# Side-chain edits at a nanobody interface with an actinomycete helix-turn-helix protein

## Sequences and binding site

Target, a helix-turn-helix domain-containing protein from Actinomycetes: MNSERLSGLGLEPVLTTSELAEYLGVHVQAIYDLRTDGRGPAGMRVGREIRYRVSDVIRWLDGIHESQAVPAFGGEA

Starting binder, a nanobody (VHH) of 114 residues: QVQLQESGGGLVQAGGSLRLSCAASGSDVSKYPMGWYRQAPGKQREFVAISLLGETSYAGSVKGRFTISRDNAKNTVYLQMNSLEPEDTAVYYCNVFKGLRYYWGQGTQVTVSA

Co-folded model of the target and the binder:
């Protein structure tokens, strides 16, 4: 099961908070903190839970880069 | 902990194609967002493409010409660049987003001659 096959069908993955944390390599609390601070990706309320479209996560990641200086990748000149 | 190595850059005439590769080591990156950025001399580094779970996004200037793809078995992300133009000349960097930070490769030079 791979995301290439789902993308080929036009289906977009939707993530739980714990899945988002997994795919960003952080603890779930980091996602909650980002959301509380208004600095996280857009979420959807589905019942009592929050879900994240992968496209919204991608938009958020791109927006973070635009709003921050690119991390130093070495001052190696 | 994650280390990224780009390859596949070089000199090509306008209208040509190149395929860049970015091999990751030190960690399995298949589940994390990975992307490509580029920096031309005297300019800020700019977004090119990103991939997460089969979803992709591209900068407007490369959409339709560049394609990002991944081979999770090889822990590698690719950038297929077609219909290259002189303004595509830059150092191309791959990255991965993990643990709320970006990890970057050292870059590969792409030069497109008229």

The site was largely helical. One side comprised target L20, E22, Y23 and L24, the adjoining loop residues G25 and V26, and nearby A30 and L34. The other ran along a target helix from V54 to H65, with the loop residues P13 and L15 near its beginning. Residues are numbered sequentially along each chain, without an antibody numbering scheme.

In the starting design, the binder's first complementarity-determining region (CDR1) lay over target E22 to G25, while CDR2 met P13, L15, Y23 and the helix from V54 to L61. CDR3 reached both sides of the site, and binder framework residues Y37, F47 and W104 rested against target D62 or H65.

All structures and binding effects described here were predicted from computer-generated interfaces, and none was measured. Each candidate was made from the best design so far and compared with it.

## The CDR loops around target E22 to G25

The predicted outcome of K to R at position 98, in CDR3, was no real change in binding. Binder K98 had only grazed target L24, and the arginine made similarly faint contact with L24 and G25. Both side chains are long and positively charged, and neither appeared to contribute much to the interface. The edit was not kept.

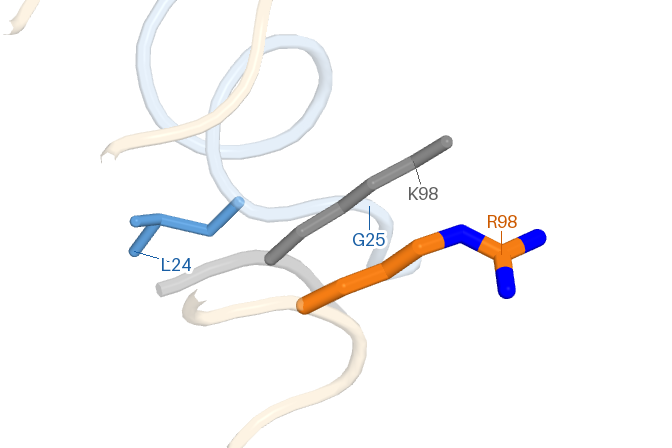
K to R at binder position 98 beside target L24 and G25, with the old side chain in gray, the new one in orange and target residues in blue. Here and below, any dashes link polar atoms that lie close in one sampled model; the text goes by what most predictions agree on, which may be fewer bonds.

The candidate combining I to T at position 50 with G to N at position 99 probably lost affinity, according to the prediction. Binder I50, in CDR2, had rested on target I58 and L61, and G99, in CDR3, had formed a hydrogen bond between its backbone and that of target L24. The edited binder could not be placed reliably on the target. Threonine offers less hydrophobic surface than isoleucine, and asparagine permits fewer backbone shapes than glycine, so either edit could have been responsible. Both were discarded.

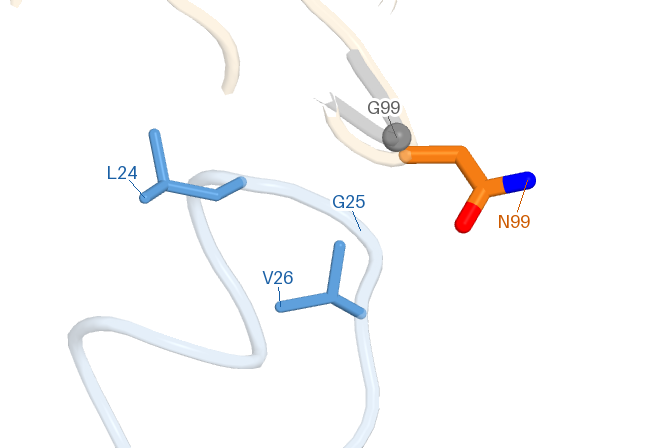
G to N at binder position 99, with target L24, G25 and V26.

With Y to K at position 32, in CDR1, modelled binding got worse. The tyrosine had lain against target Y23, L24 and G25, whereas the lysine candidate yielded no dependable bound arrangement. A flexible, charged side chain was plausibly a poor substitute for a flat ring on this uncharged patch. The starting design remained the best design so far.

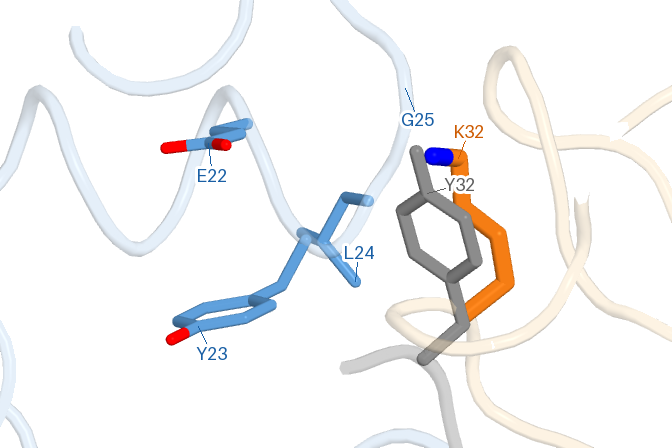
Y to K at binder position 32, with target E22, Y23, L24 and G25.

The outcome of L to W at position 52, in CDR2, was a predicted gain in binding. The leucine had contacted target V54, V57 and I58, all on one helix. The tryptophan kept V54 and V57, gave up I58, and extended to L15, L20, Y23 and L24. Its large indole ring apparently bridged the hydrophobic surfaces on both sides of the site, which seemed to outweigh the loss of contact between binder I50 and target L61. This candidate became the best design so far.

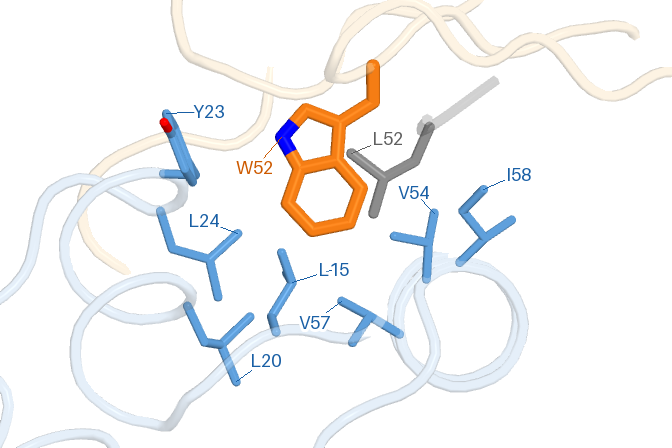
L to W at binder position 52, among target L15, L20, Y23, L24, V54, V57 and I58.

The prediction for K to I at position 31, in CDR1, pointed to a loss in affinity. Binder K31 had formed a salt bridge with target E22 and leaned on Y23. Isoleucine touched both residues but had no charge to pair with the glutamate, and binder F97 also lost contact with target W60. Nonpolar contact thus seemed insufficient to replace the ion pair, and K31 was retained.

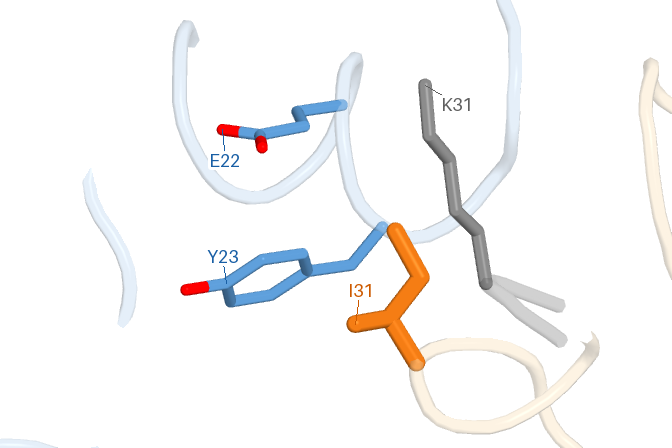
K to I at binder position 31, with target E22 and Y23.

## Contacts along the target helix from V54 to H65

When P to G at position 33 was combined with E to Y at position 55, computed binding got far worse. Binder P33, in CDR1, had sat against target L24 and L61, whereas glycine held no consistent contact. In CDR2, the new tyrosine kept the glutamate's contact with target P13 and also met V54. Elsewhere, the hydrogen bond from binder Y37 to target D62 disappeared. Removing the proline ring may have left a gap and loosened the loop, but the effects of the two edits could not be separated. Neither was carried forward.

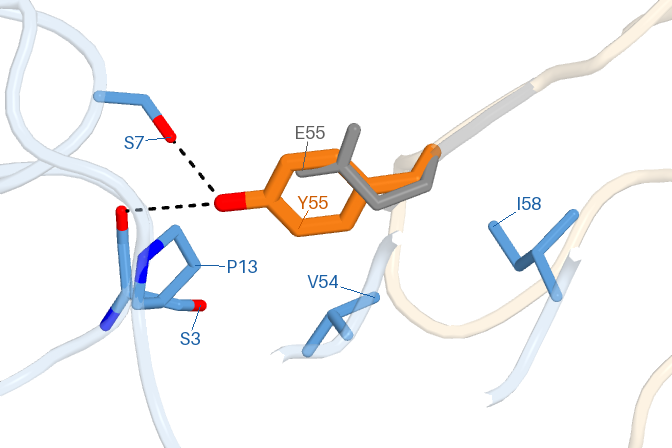
E to Y at binder position 55, with the old binder overlaid on the new pose near target P13, V54 and I58.

P to F at position 33 resulted in a predicted loss of binding. Phenylalanine preserved the proline's contacts with target L24 and L61 and added V57 and I58. At the same time, binder W52 lost target V57, and binder L53 lost target L15. The larger ring may have competed for space already used by CDR2, gaining contacts at the expense of its neighbours. P33 stayed in place.

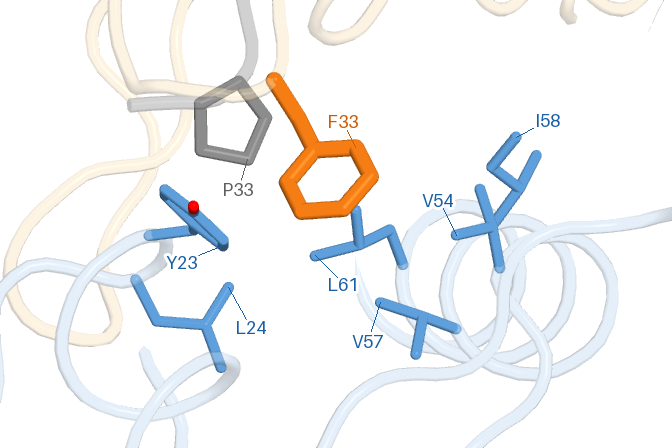
P to F at binder position 33, with target L24, V57, I58 and L61.

For Y to K at position 102, in CDR3, the expected effect was a large loss in affinity. The tyrosine had lain along target L61, I64 and H65 and formed a hydrogen bond to the L61 backbone. No reliable placement emerged for the lysine candidate, so its contacts could not be examined. Removing the ring and bringing a charge to a largely hydrophobic helix face offered a likely explanation. The edit was rejected.

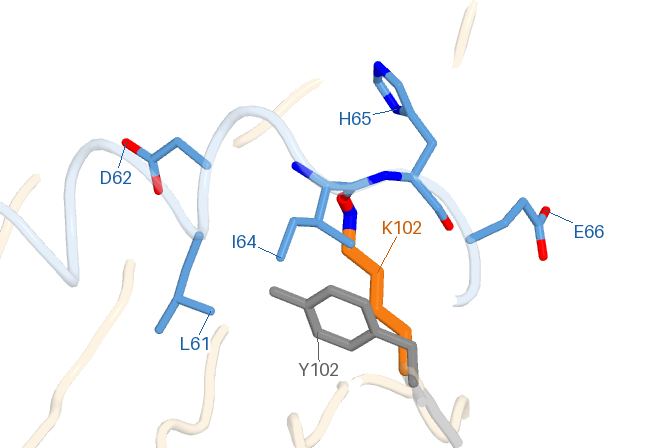
Y to K at binder position 102, beside target L61, I64 and H65.

With Y to F at position 102, predicted binding improved. Phenylalanine kept the contacts with target L61, I64 and H65 but, lacking the hydroxyl, made no hydrogen bond to the L61 backbone. The bond from binder Y37 to target D62 was also lost. Together with the lysine result, this suggested that the ring mattered more than its polar tip. The contacts alone did not explain the gain, although burying a hydroxyl can cost more in lost hydration than its hydrogen bond returns. F102 joined W52 in the best design so far.

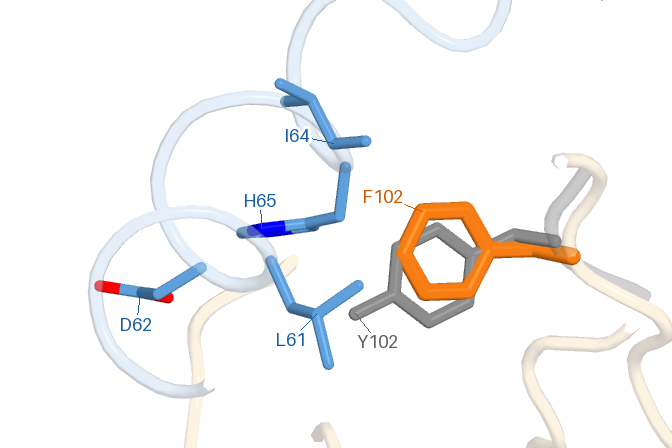
Y to F at binder position 102, beside target L61, D62, I64 and H65.

## CDR2 beside target P13, L15 and V54

The computed outcome of E to N at position 55 was essentially unchanged binding. In the best design so far, the glutamate had touched target P13 and V54, while asparagine touched only V54. Neither the negative charge nor the glutamate's contact with P13 therefore appeared essential. The edit was not adopted.

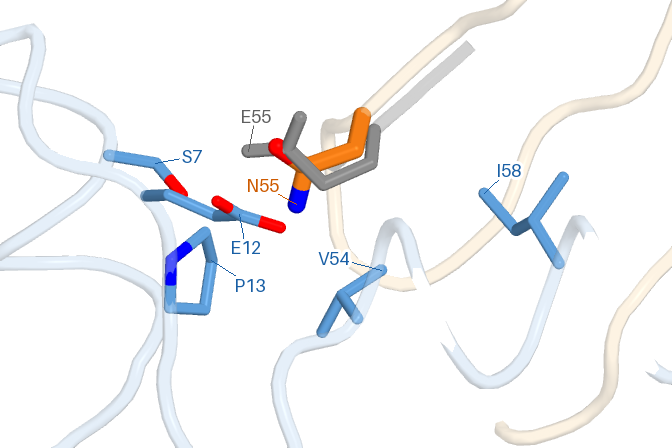
E to N at binder position 55, with target E12, P13, V54 and I58.

L to I at position 53, together with E to I at position 55, was predicted to raise affinity. Binder I53 kept the leucine's contacts with target L15 and Y23 and added V54, while I55 met target P13 and V54 as the glutamate had. Binder K31 also regained its packing against target E22, and binder Y37 its hydrogen bond to target D62. Branched hydrocarbon side chains plausibly suited this nonpolar patch, although neither edit was tested alone. Both were carried forward with W52 and F102.

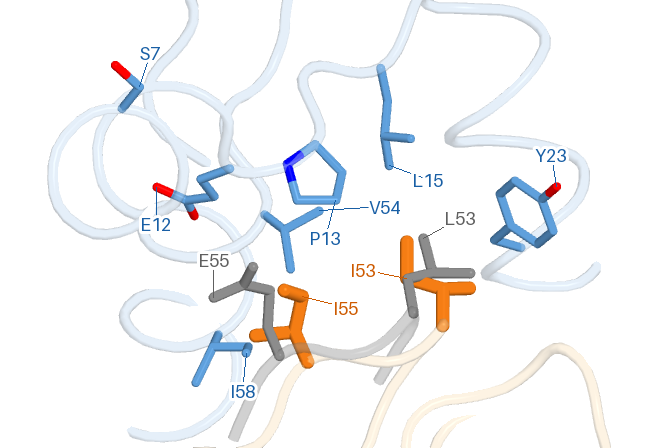
L to I at binder position 53 and E to I at position 55, with target P13, L15, Y23 and V54.

## The surface surrounding target L24

Y to F at position 32 produced no real change in predicted binding. Phenylalanine covered target Y23, L24 and G25 just as tyrosine had, which implied that the hydroxyl added little here. The best design so far kept Y32.

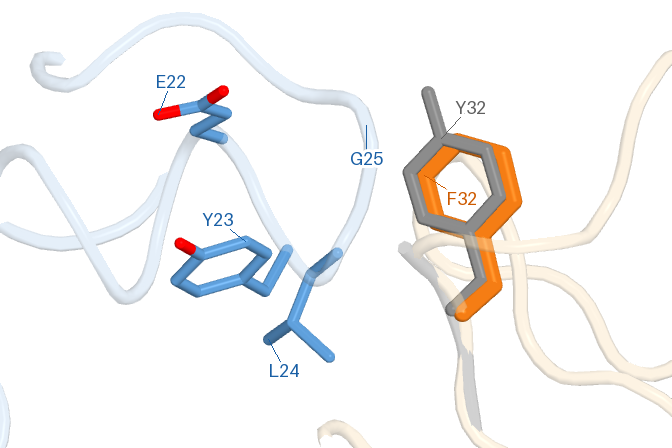
Y to F at binder position 32, with target E22, Y23, L24 and G25.

Y to L at position 32 probably cost affinity, as modelled. Leucine reached target L24 but no longer met Y23 or G25. Binder K31 also stopped packing against target E22, and binder L100 against target L34. Read alongside the lysine and phenylalanine candidates, this suggested that hydrophobicity was not enough and that the position needed the breadth of an aromatic ring. The edit was dropped.

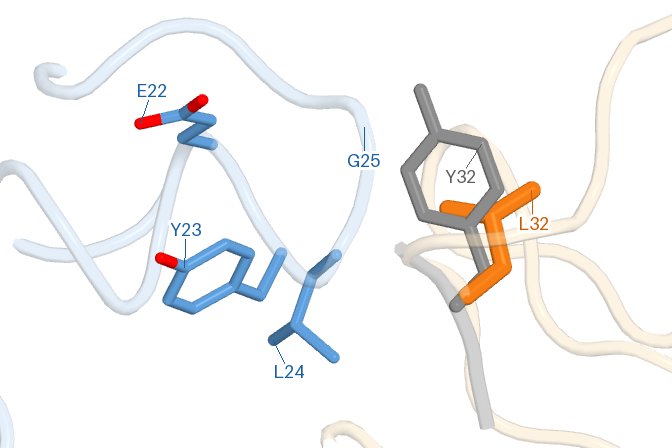
Y to L at binder position 32, with target E22, Y23, L24 and G25.

In the case of P to I at position 33, predicted binding got much worse. Isoleucine held on to target L61 but lost L24. The salt bridge from binder K31 to target E22 also disappeared, as did the Y37 hydrogen bond and F47 contact from the binder framework to target D62. Because the glycine, phenylalanine and isoleucine candidates all fared poorly, the first with a second edit present, proline's compact shape and constrained backbone may have helped to seat the binder. P33 was again retained.

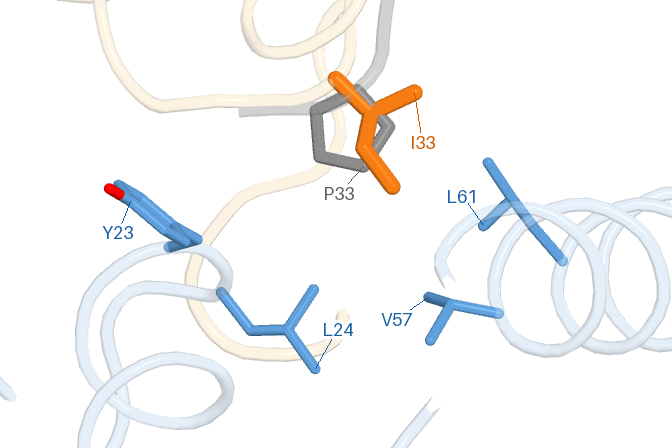
P to I at binder position 33, with target Y23, L24, V57 and L61.

The outcome of K to I at position 98 was no appreciable change in computed binding. Like lysine, isoleucine only brushed target L24. The similar results for lysine, arginine and isoleucine were consistent with a side chain lying mostly outside the interface. The edit was not kept.

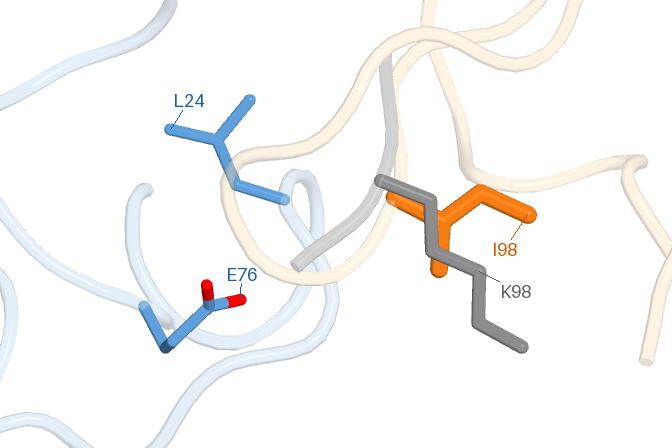
K to I at binder position 98, with target L24 and E76.

For W to V at position 52 combined with L to I at position 100, the prediction was a large loss in affinity. Binder W52 had contacted target L15, L20, Y23, L24, V54 and V57 and formed a hydrogen bond to the Y23 backbone. Binder L100, in CDR3, had rested on target V26 and L34. The edited binder had no trustworthy bound position. Valine is much smaller than tryptophan and has no side-chain hydrogen-bond donor, so it was the likelier cause given the earlier gain at position 52, but a contribution from I100 could not be excluded. Neither edit was accepted.

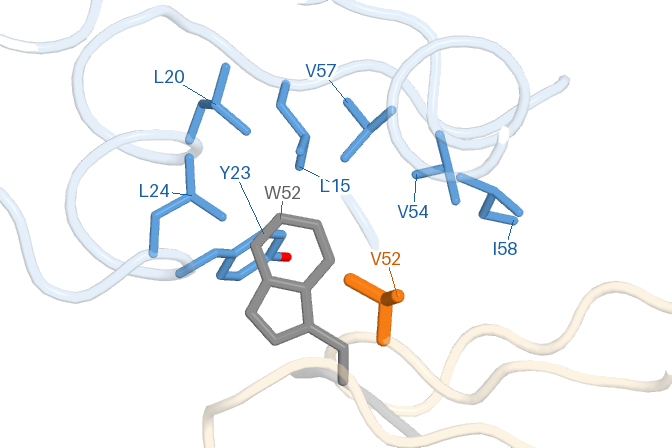
W to V at binder position 52, among target L15, L20, Y23, L24, V54 and V57.

## The complete interface

The best design overall carried L to W at position 52, L to I at position 53, E to I at position 55 and Y to F at position 102. It was predicted to bind far better than the starting design, and its interface was modelled with confidence.

Final binder sequence: QVQLQESGGGLVQAGGSLRLSCAASGSDVSKYPMGWYRQAPGKQREFVAISWIGITSYAGSVKGRFTISRDNAKNTVYLQMNSLEPEDTAVYYCNVFKGLRFYWGQGTQVTVSA

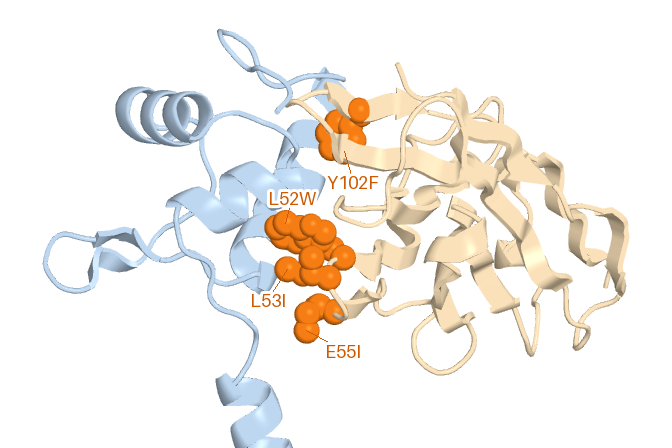
The whole final complex, with the target in pale blue, the binder in pale orange and the side chains that differ from the start as orange spheres.

The predictions favored a binder that covered this target's hydrophobic helical surface with closely fitting nonpolar side chains. Tryptophan at binder position 52 spanned the site from target L15 and Y23 to V54 and V57, and isoleucines at 53 and 55, favored as a pair, covered the adjoining patch. Phenylalanine at 102 suited the helix face at target L61, I64 and H65. In CDR1, the preferred residues were lysine at 31 to pair with target E22, an aromatic ring at 32 and proline at 33. Binder I50, F97, G99, L100 and the framework contacts completed the interface, although their individual contributions were not isolated, and position 98 tolerated each side chain tried.

The predictions argued against replacing the rings at binder positions 32 or 102 with lysine, using leucine at 32, removing the charge at 31, exchanging the proline at 33 or shrinking the side chain at 52. They favored overall fit above any single added interaction, since a bulkier residue at 33 touched more of the target yet fared worse, while the ring at 102 fared better without its hydrogen bond.